The starting design is a helical minibinder of 64 residues, modelled against SsrA-binding protein from the Bacteroidota/Chlorobiota group.

Target sequence: MTRPGDREAGDITPVTKNRKAYYEYHVEETIEAGIALRGSEVKSVRQGKISLQEAWCRIEGGTMKLMDCHIAPYEFADASTAPSPVRPRQLLLHRRELLKWEKACARKGYTVIPLSVYLRNGYAKVKVGLCKGKKLHDRRASVAEREAKRRMERAPRVRH

Starting design: PPPSEEEILDAEDAYFYKRLLEAYERGEELSEEEQDVLAQGAPDTEEELEALVALFERILREQQ

This is the structural model for those sequences.
């Protein structure tokens, strides 16, 4: 396949974001991962019909899989052959990153959470986070920080 | 009957998709371009994927 001219550097098209992740977790590190998809899933993702709300990542056997991520069936696909909307999907990371995060996830309270999906140069990518669950007290502090930021944003700006 | 050009291209795409995914699962590194092959998508069913892979493997044997 002949690609169009020069590859555009860093063209990013947002698709979806896991808004609840930062409320529920301390995100300690993030990595961009590739994802292996089926043809009809690619079309649904490009239409934004993907949800990270229930999604998480499993590291097992030296690989990482995206679990419970809902990609709606593509409306023009054959319904009898459409893949399950929540099938596990292979995430593609460098081996060094996988080994590091596998060790980190052996520690109590750690999990890998997909944070966002976007298209980079037309190809789906997933930002995954190494996360630790927040205690109830930590969630209250995060709410207070957002409220303090909103009060600062209401303050008169010096210019503009 | 010989496969059409379109069937050959589809079979080739399925073959490389499966080979790259298997290589990755064995612990091999994939380049960004190889990851993008996987992001382009495979046939929607395992049965269709396997049939196209088998077709391409037959084509390769016949070209030797």
């Amino acid at each position: 396949m002949t690609r169009p001219g020069d590859r555009e550097a860093g063209d990013i098209t947002p698709v979806t974001k896991n808004r609840k992740a930062y409320y529920e977790y301390h995100v300690e590190e993030t990595i961009e991962a590739g994802i292996a998809l089926r043809g009809s899933e690619v079309k649904s993702v490009r239409q934004g019909k993907i949800s990270l709300q229930e999604a998480w990542c499993r590291i097992e056997g030296g690989t990482m899989k995206l679990m419970d991520c809902h990609i709606a069936p593509y409306e023009f696909a054959d319904a009898s052959t459409a893949p399950s909307p929540v099938r596990p999907r292979q995430l593609l990371l460098h081996r060094r990153e996988l080994l590091k995060w596998e060790k980190a996830c052996a520690r109590k309270g750690y999990t890998v959470i997909p944070l966002s999906v976007y298209l980079r140069n037309g190809y789906a990518k997933v930002k995954v986070g190494l996360c630790k669950g927040k205690k109830l007290h930590d969630r209250r502090a995060s709410v207070a920080e957002r409220e303090a930021k909103r009060r600062m944003e209401r303050a008169p700006r010096v210019r503009h | 009957p010989p496969p059409s050009e379109e069937e050959i291209l589809d079979a080739e795409d399925a073959y490389f998709y499966k080979r790259l995914l298997e290589a990755y699962e064995r612990g091999e590194e994939l380049s960004e371009e190889e990851q993008d092959v996987l992001a382009q998508g495979a046939p929607d069913t395992e049965e269709e994927l396997e049939a196209l892979v088998a077709l391409f493997e037959r084509i390769l044997r016949e070209q030797q």

From the binder's first helix, Y17, L21 and Y24 reach target L37 and the stretch from Q90 to L93, while binder E29, in the next loop, meets target H94 and R95. The second helix lies against target L92 and Y123 and forms salt bridges to target R7, R120 and K125. The loop after it follows the target's backbone from L37 to S40. Every structure and outcome here is computed, and none is measured.

## Round 1: A39I

What happens when A39, in the binder's second helix, becomes isoleucine? A39I scores below the starting design. The alanine rests against target Y123, whereas the variant has no reliable placement on the target. A bulky, branched side chain probably needs more room than this spot offers.

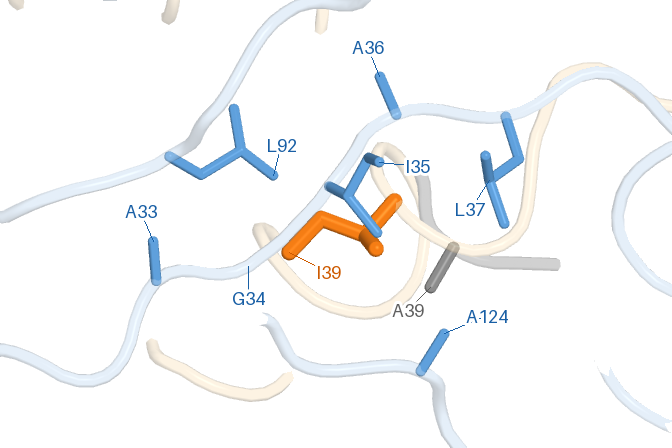
A39I overlaid on the earlier pose near target I35, L92 and A124, with the old side chain gray, the new one orange and target residues blue. These views use one predicted model apiece and draw its polar contacts as dashes; some don't hold up in repeat predictions, and the text doesn't count them.

## Round 2: L21R

How does arginine fare in place of L21 in the first helix? L21R scores below the start. Leucine lies against target Q90, and with arginine the pose becomes uncertain. A long, positive side chain may be a poor substitute for a compact nonpolar one on a target rich in arginine and lysine.

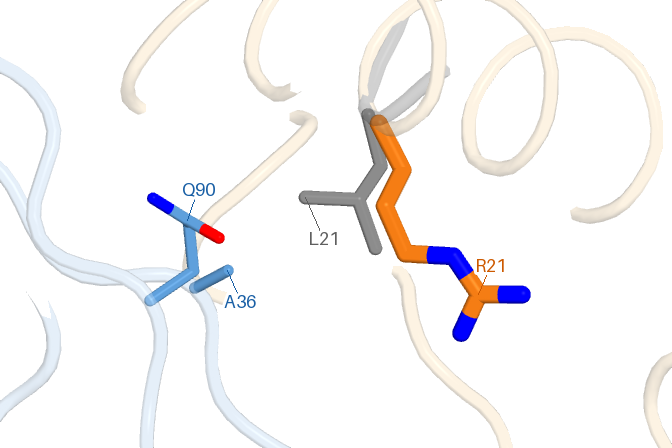
L21R overlaid on the earlier pose beside target A36 and Q90.

## Round 3: Y17L and D36I

What follows from Y17L in the first helix together with D36I in the second? The pair scores below the start. Binder Y17 hydrogen-bonds to the backbone of target L37, and binder D36 forms salt bridges with target R7 and K125 while touching Y123. Hydrocarbon side chains cannot make those polar links, and no clear pose emerges. Either mutation, or both, could be responsible.

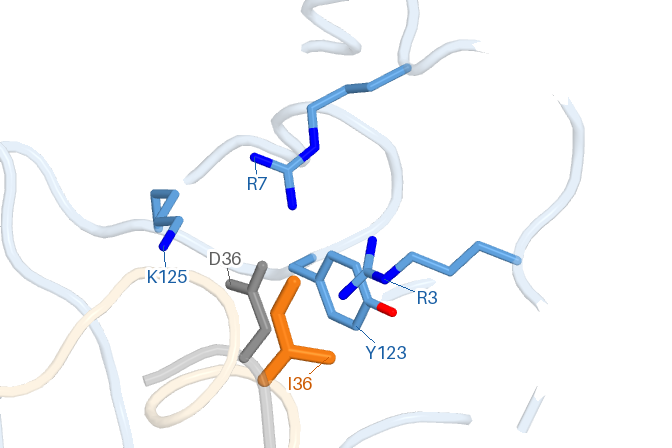
D36I overlaid on the earlier pose with target R3, R7, Y123 and K125.

## Round 4: P43Q

What does glutamine do at P43, in the loop after the second helix? The starting design stays ahead, with P43Q scoring below it. Proline only grazes target R38, yet the variant cannot be placed with confidence. The ring's rigidity may help shape the loop for its neighbours' hydrogen bonds.

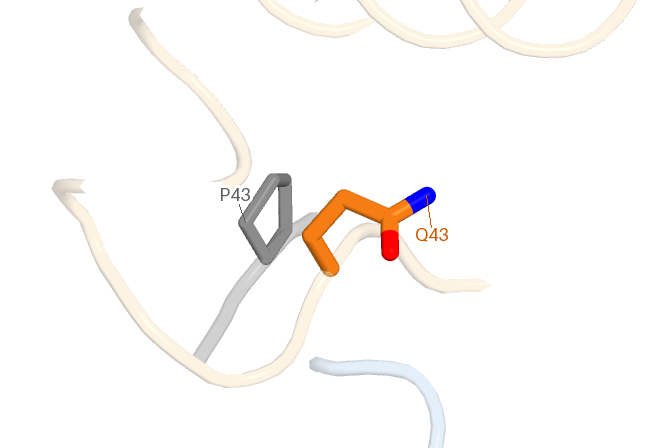
P43Q, with no target residue near enough to draw.

## Round 5: A42W

And tryptophan at A42, in the same loop? A42W scores below the start. The backbone of binder A42 hydrogen-bonds to the backbone of target L37 and G39. Such bonds need a close approach, which a large ring could obstruct, and the variant's position is unresolved.

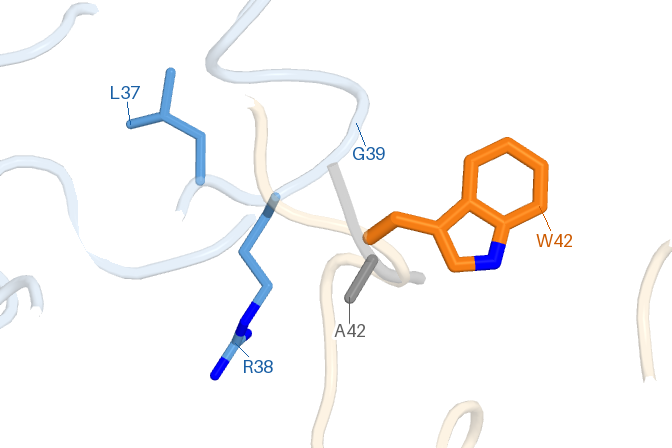
A42W overlaid on the earlier pose beside target L37, R38 and G39.

## Round 6: Q35F

How does the design respond to phenylalanine at Q35 in the second helix? Q35F scores above the start and becomes the current lead. Glutamine touches only target L92, while the ring spreads across L92, L93 and H94. A broad nonpolar face likely suits this leucine and histidine patch better than an amide does.

Other contacts shift too. Binder E32 gains packing and a hydrogen bond with target H94, plus a salt bridge to target K125. Binder L21 loses its packing against target Q90, as does binder Y24 against target L91.

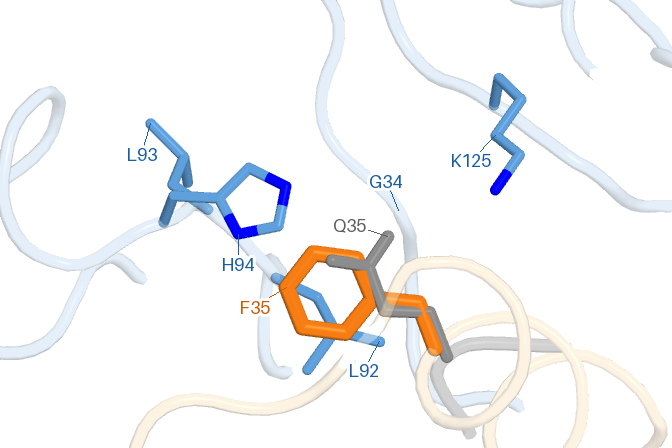
Q35F with target L92, L93, H94 and K125.

## Round 7: A42N and E46K

What comes of pairing A42N in the loop with E46K in the third helix? The variant scores far below the current lead. Its pose is uncertain, so the backbone bonds from binder position 42 to target L37 and G39 are in doubt. Binder E46 sits at the fringe of target R38, where lysine would bring like charges together. Crowding and repulsion are both plausible, and this round cannot separate them.

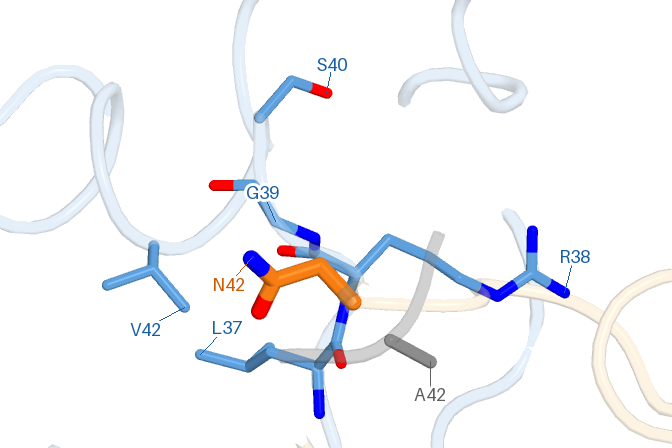
A42N overlaid on the earlier pose along target L37 to S40 and V42.

## Round 8: D10A

How does alanine compare with D10 in the first helix? D10A scores below the current lead. The aspartate has no lasting contact with the target, yet the variant lacks a dependable pose. The contacts do not explain this result.

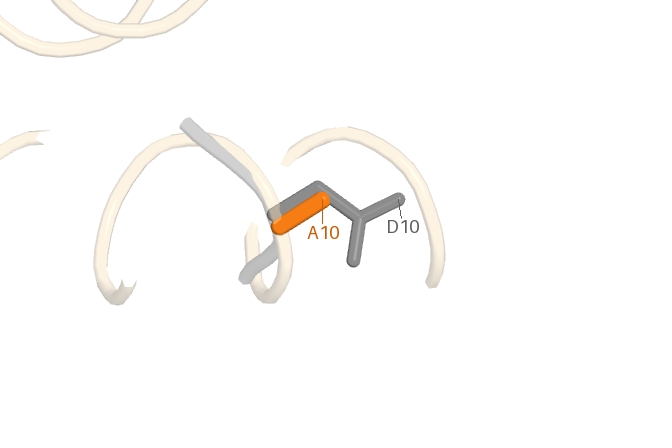
D10A, with no target residue in drawing range.

## Round 9: E32H

What if the binder's E32, in the second helix, becomes histidine? E32H scores far below the current lead. The glutamate hydrogen-bonds to target H94, leans on H94 and E8, and forms a salt bridge with target K125. It also lies near two like charges, the target's E8 and E32. Histidine would ease that repulsion, but no convincing pose results, suggesting that the acid's favorable contacts matter more.

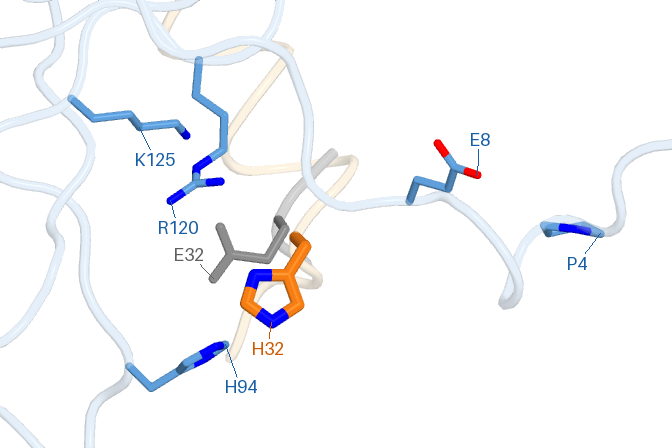
Binder E32H among target E8, H94, R120 and K125.

## Round 10: L30P and G41L

What do L30P and G41L, in the loops flanking the second helix, do together? They score far below the current lead. Binder L30 only brushes target H94, and binder G41 lightly meets target L37, R38, G39 and V42. The variant has no settled placement. Proline restricts the backbone, and leucine adds bulk where there was no side chain, so either could disturb its loop.

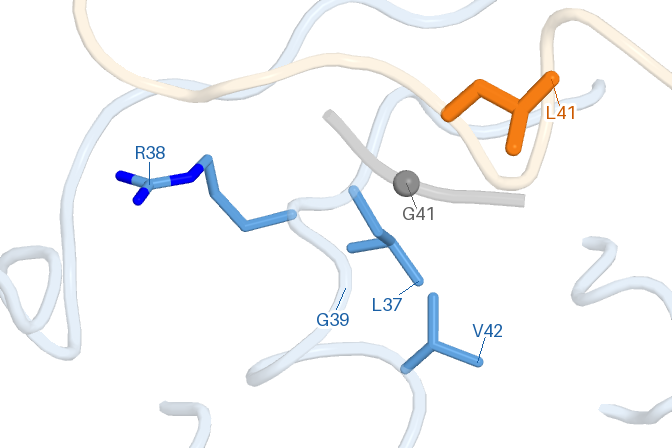
G41L beside target L37, R38, G39 and V42.

## Round 11: E32H and A42Q

How does the binder's E32H behave alongside A42Q? This combination scores far below the current lead. The pose is again unreliable, putting in doubt the links from binder E32 to target H94 and K125 and from binder A42 to the target's backbone. E32H alone produces a drop of this kind, so little can be inferred about the glutamine.

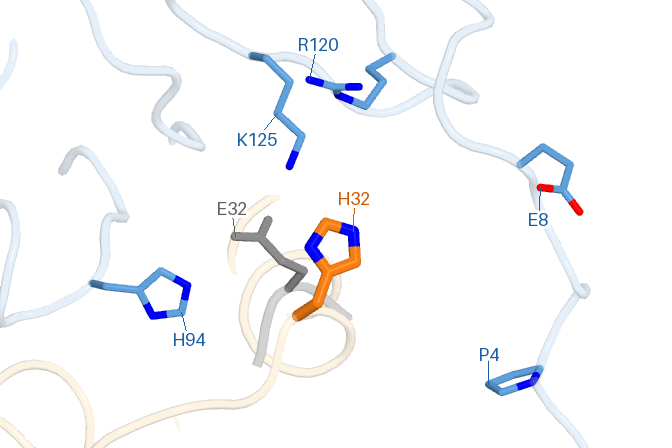
Binder E32H, from the double mutation, near target E8, H94, R120 and K125.

## Round 12: E25D

What is the effect of shortening E25, in the first helix, to aspartate? E25D scores far below the current lead. Glutamate makes only glancing contact with target Q90, and the variant cannot be placed reliably. The charge is unchanged, so shorter reach or aspartate's poorer fit to helices may matter, though so light a contact hardly explains the size of the drop.

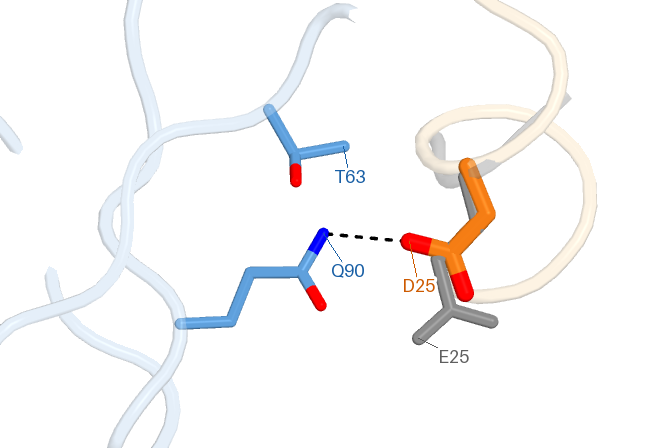
E25D near target T63 and Q90.

## Round 13: D36T

How does threonine serve at D36 in the second helix? The current lead holds, and D36T scores far below it. Aspartate lies against target Y123 and pairs with target K125, while the threonine variant finds no definite pose. Like the isoleucine tried earlier, threonine is uncharged and branches close to the backbone. Both the lost salt bridge and a less comfortable helix could contribute.

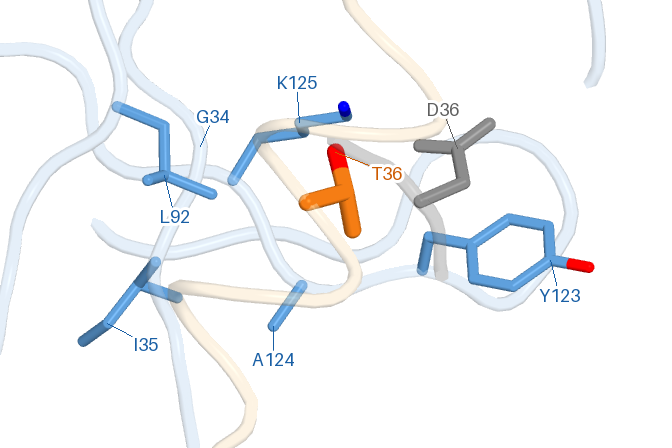
D36T overlaid on the earlier pose near target L92, Y123 and K125.

## Round 14: A39S and E46D

What results from A39S in the second helix with E46D in the third? Together they score above the current lead, and both are carried forward. Binder position 39 trades alanine's packing against target Y123 for a hydrogen bond from serine to the backbone of target I35. Unlike isoleucine, serine adds little bulk. At binder position 46, a marginal contact with target R38 becomes a salt bridge, although binder E32 loses its bridge to target K125. Either new link could account for the gain, as neither mutation is tried alone.

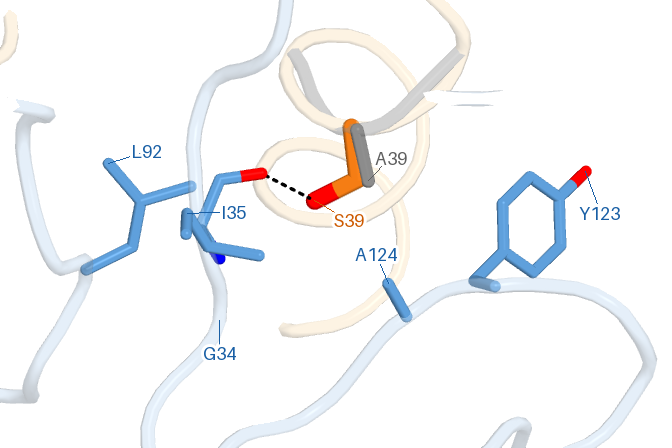
A39S with target G34, I35, Y123 and A124.

## Round 15: Q40R

Where does arginine at Q40, in the second helix, leave the design? Q40R scores above the current lead and takes its place. Glutamine both touches target Y123 and hydrogen-bonds to it, while arginine keeps only the packing. Its long chain and flat, charged tip may lie well against an aromatic ring, but no new contact accounts for the improvement.

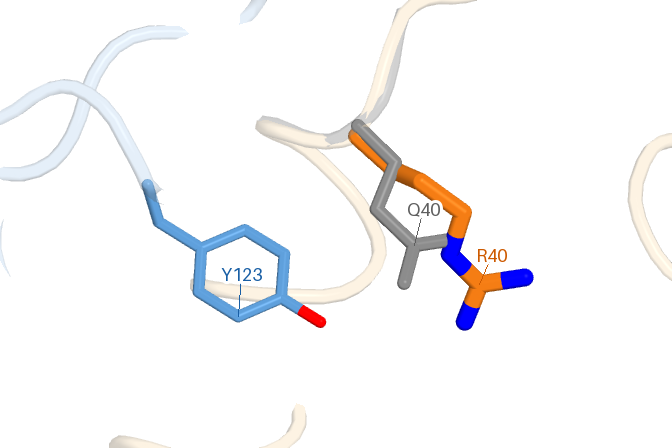
Q40R beside target Y123.

## Round 16: E29P

What does proline do at E29, in the loop before the second helix? E29P scores below the current lead. Glutamate rests against target H94 and hydrogen-bonds to it and to the backbone of target R95. Proline has no polar side-chain group and keeps no steady contact, so the loss of this attachment is the likely cause.

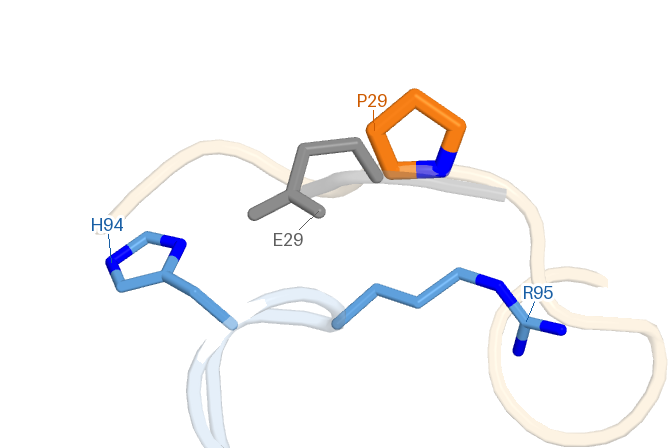
E29P near target H94 and R95.

## Round 17: L38Y

How does tyrosine compare with L38 in the second helix? L38Y scores far below the current lead. The binder's leucine nestles against target L92, a natural nonpolar pairing, and with tyrosine the placement becomes doubtful. The longer, rigid ring and its hydroxyl probably do not fit the same space.

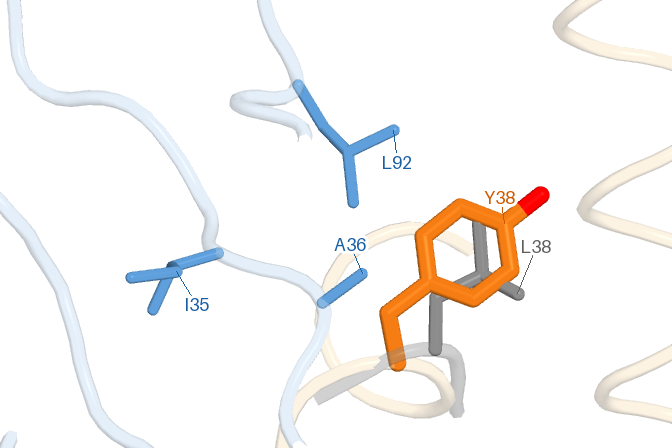
L38Y with target I35, A36 and L92.

## Round 18: V37F

What happens with phenylalanine at V37 in the second helix? V37F scores above the current lead and is kept. Neither side chain makes a lasting contact with the target, so the interface offers no explanation. An effect on the binder's own fold is possible.

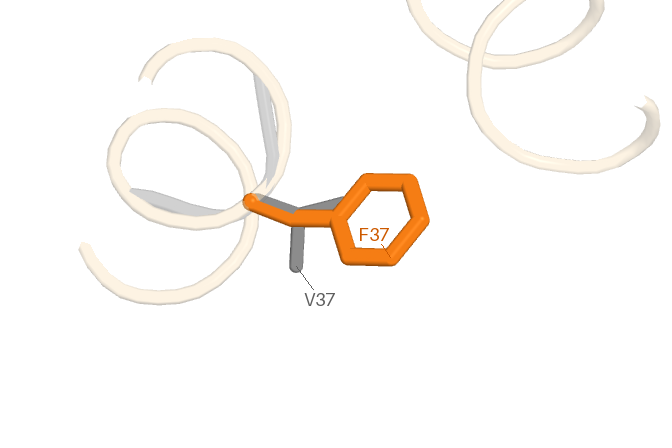
V37F, with no target residue close enough to show.

## The final design

The best design carries Q35F, V37F, A39S, Q40R and E46D. It scores far above the start, and its interface is predicted with confidence.

Final sequence: PPPSEEEILDAEDAYFYKRLLEAYERGEELSEEEFDFLSRGAPDTDEELEALVALFERILREQQ

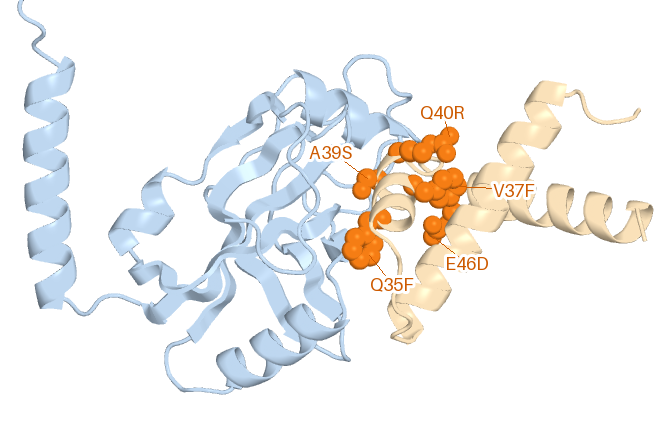
The whole final complex, with the target pale blue, the binder pale orange and side chains that differ from the start as orange spheres.

## What this target wants

The predictions favor nonpolar cover over target L92, L93 and H94. An aromatic ring at binder position 35 spans all three, with binder L38 and Y24 also meeting L92, and Y24 hydrogen-bonding to the nearby target backbone. Around this patch, they favor acidic binder residues: E29 and E32 for target H94, D36 for target K125, and E25, which in the final design hydrogen-bonds to target Q90. Arginine suits binder position 40, against target Y123. Serine at 39 and aspartate at 46, supported only as a pair, reach the backbone of target I35 and the charge of target R38.

They also favor leaving the binder loop from G41 to T45 intact, with A42 and D44 bonded along target L37 to S40. Avoid bulk at binder positions 39 and 42, tyrosine at 38, arginine at 21, aspartate at 25, and replacing the acids at 29, 32 and 36. Positions with little or no target contact also deserve care, since the predictions prefer D10, F37 and P43 in the binder to the alternatives tried.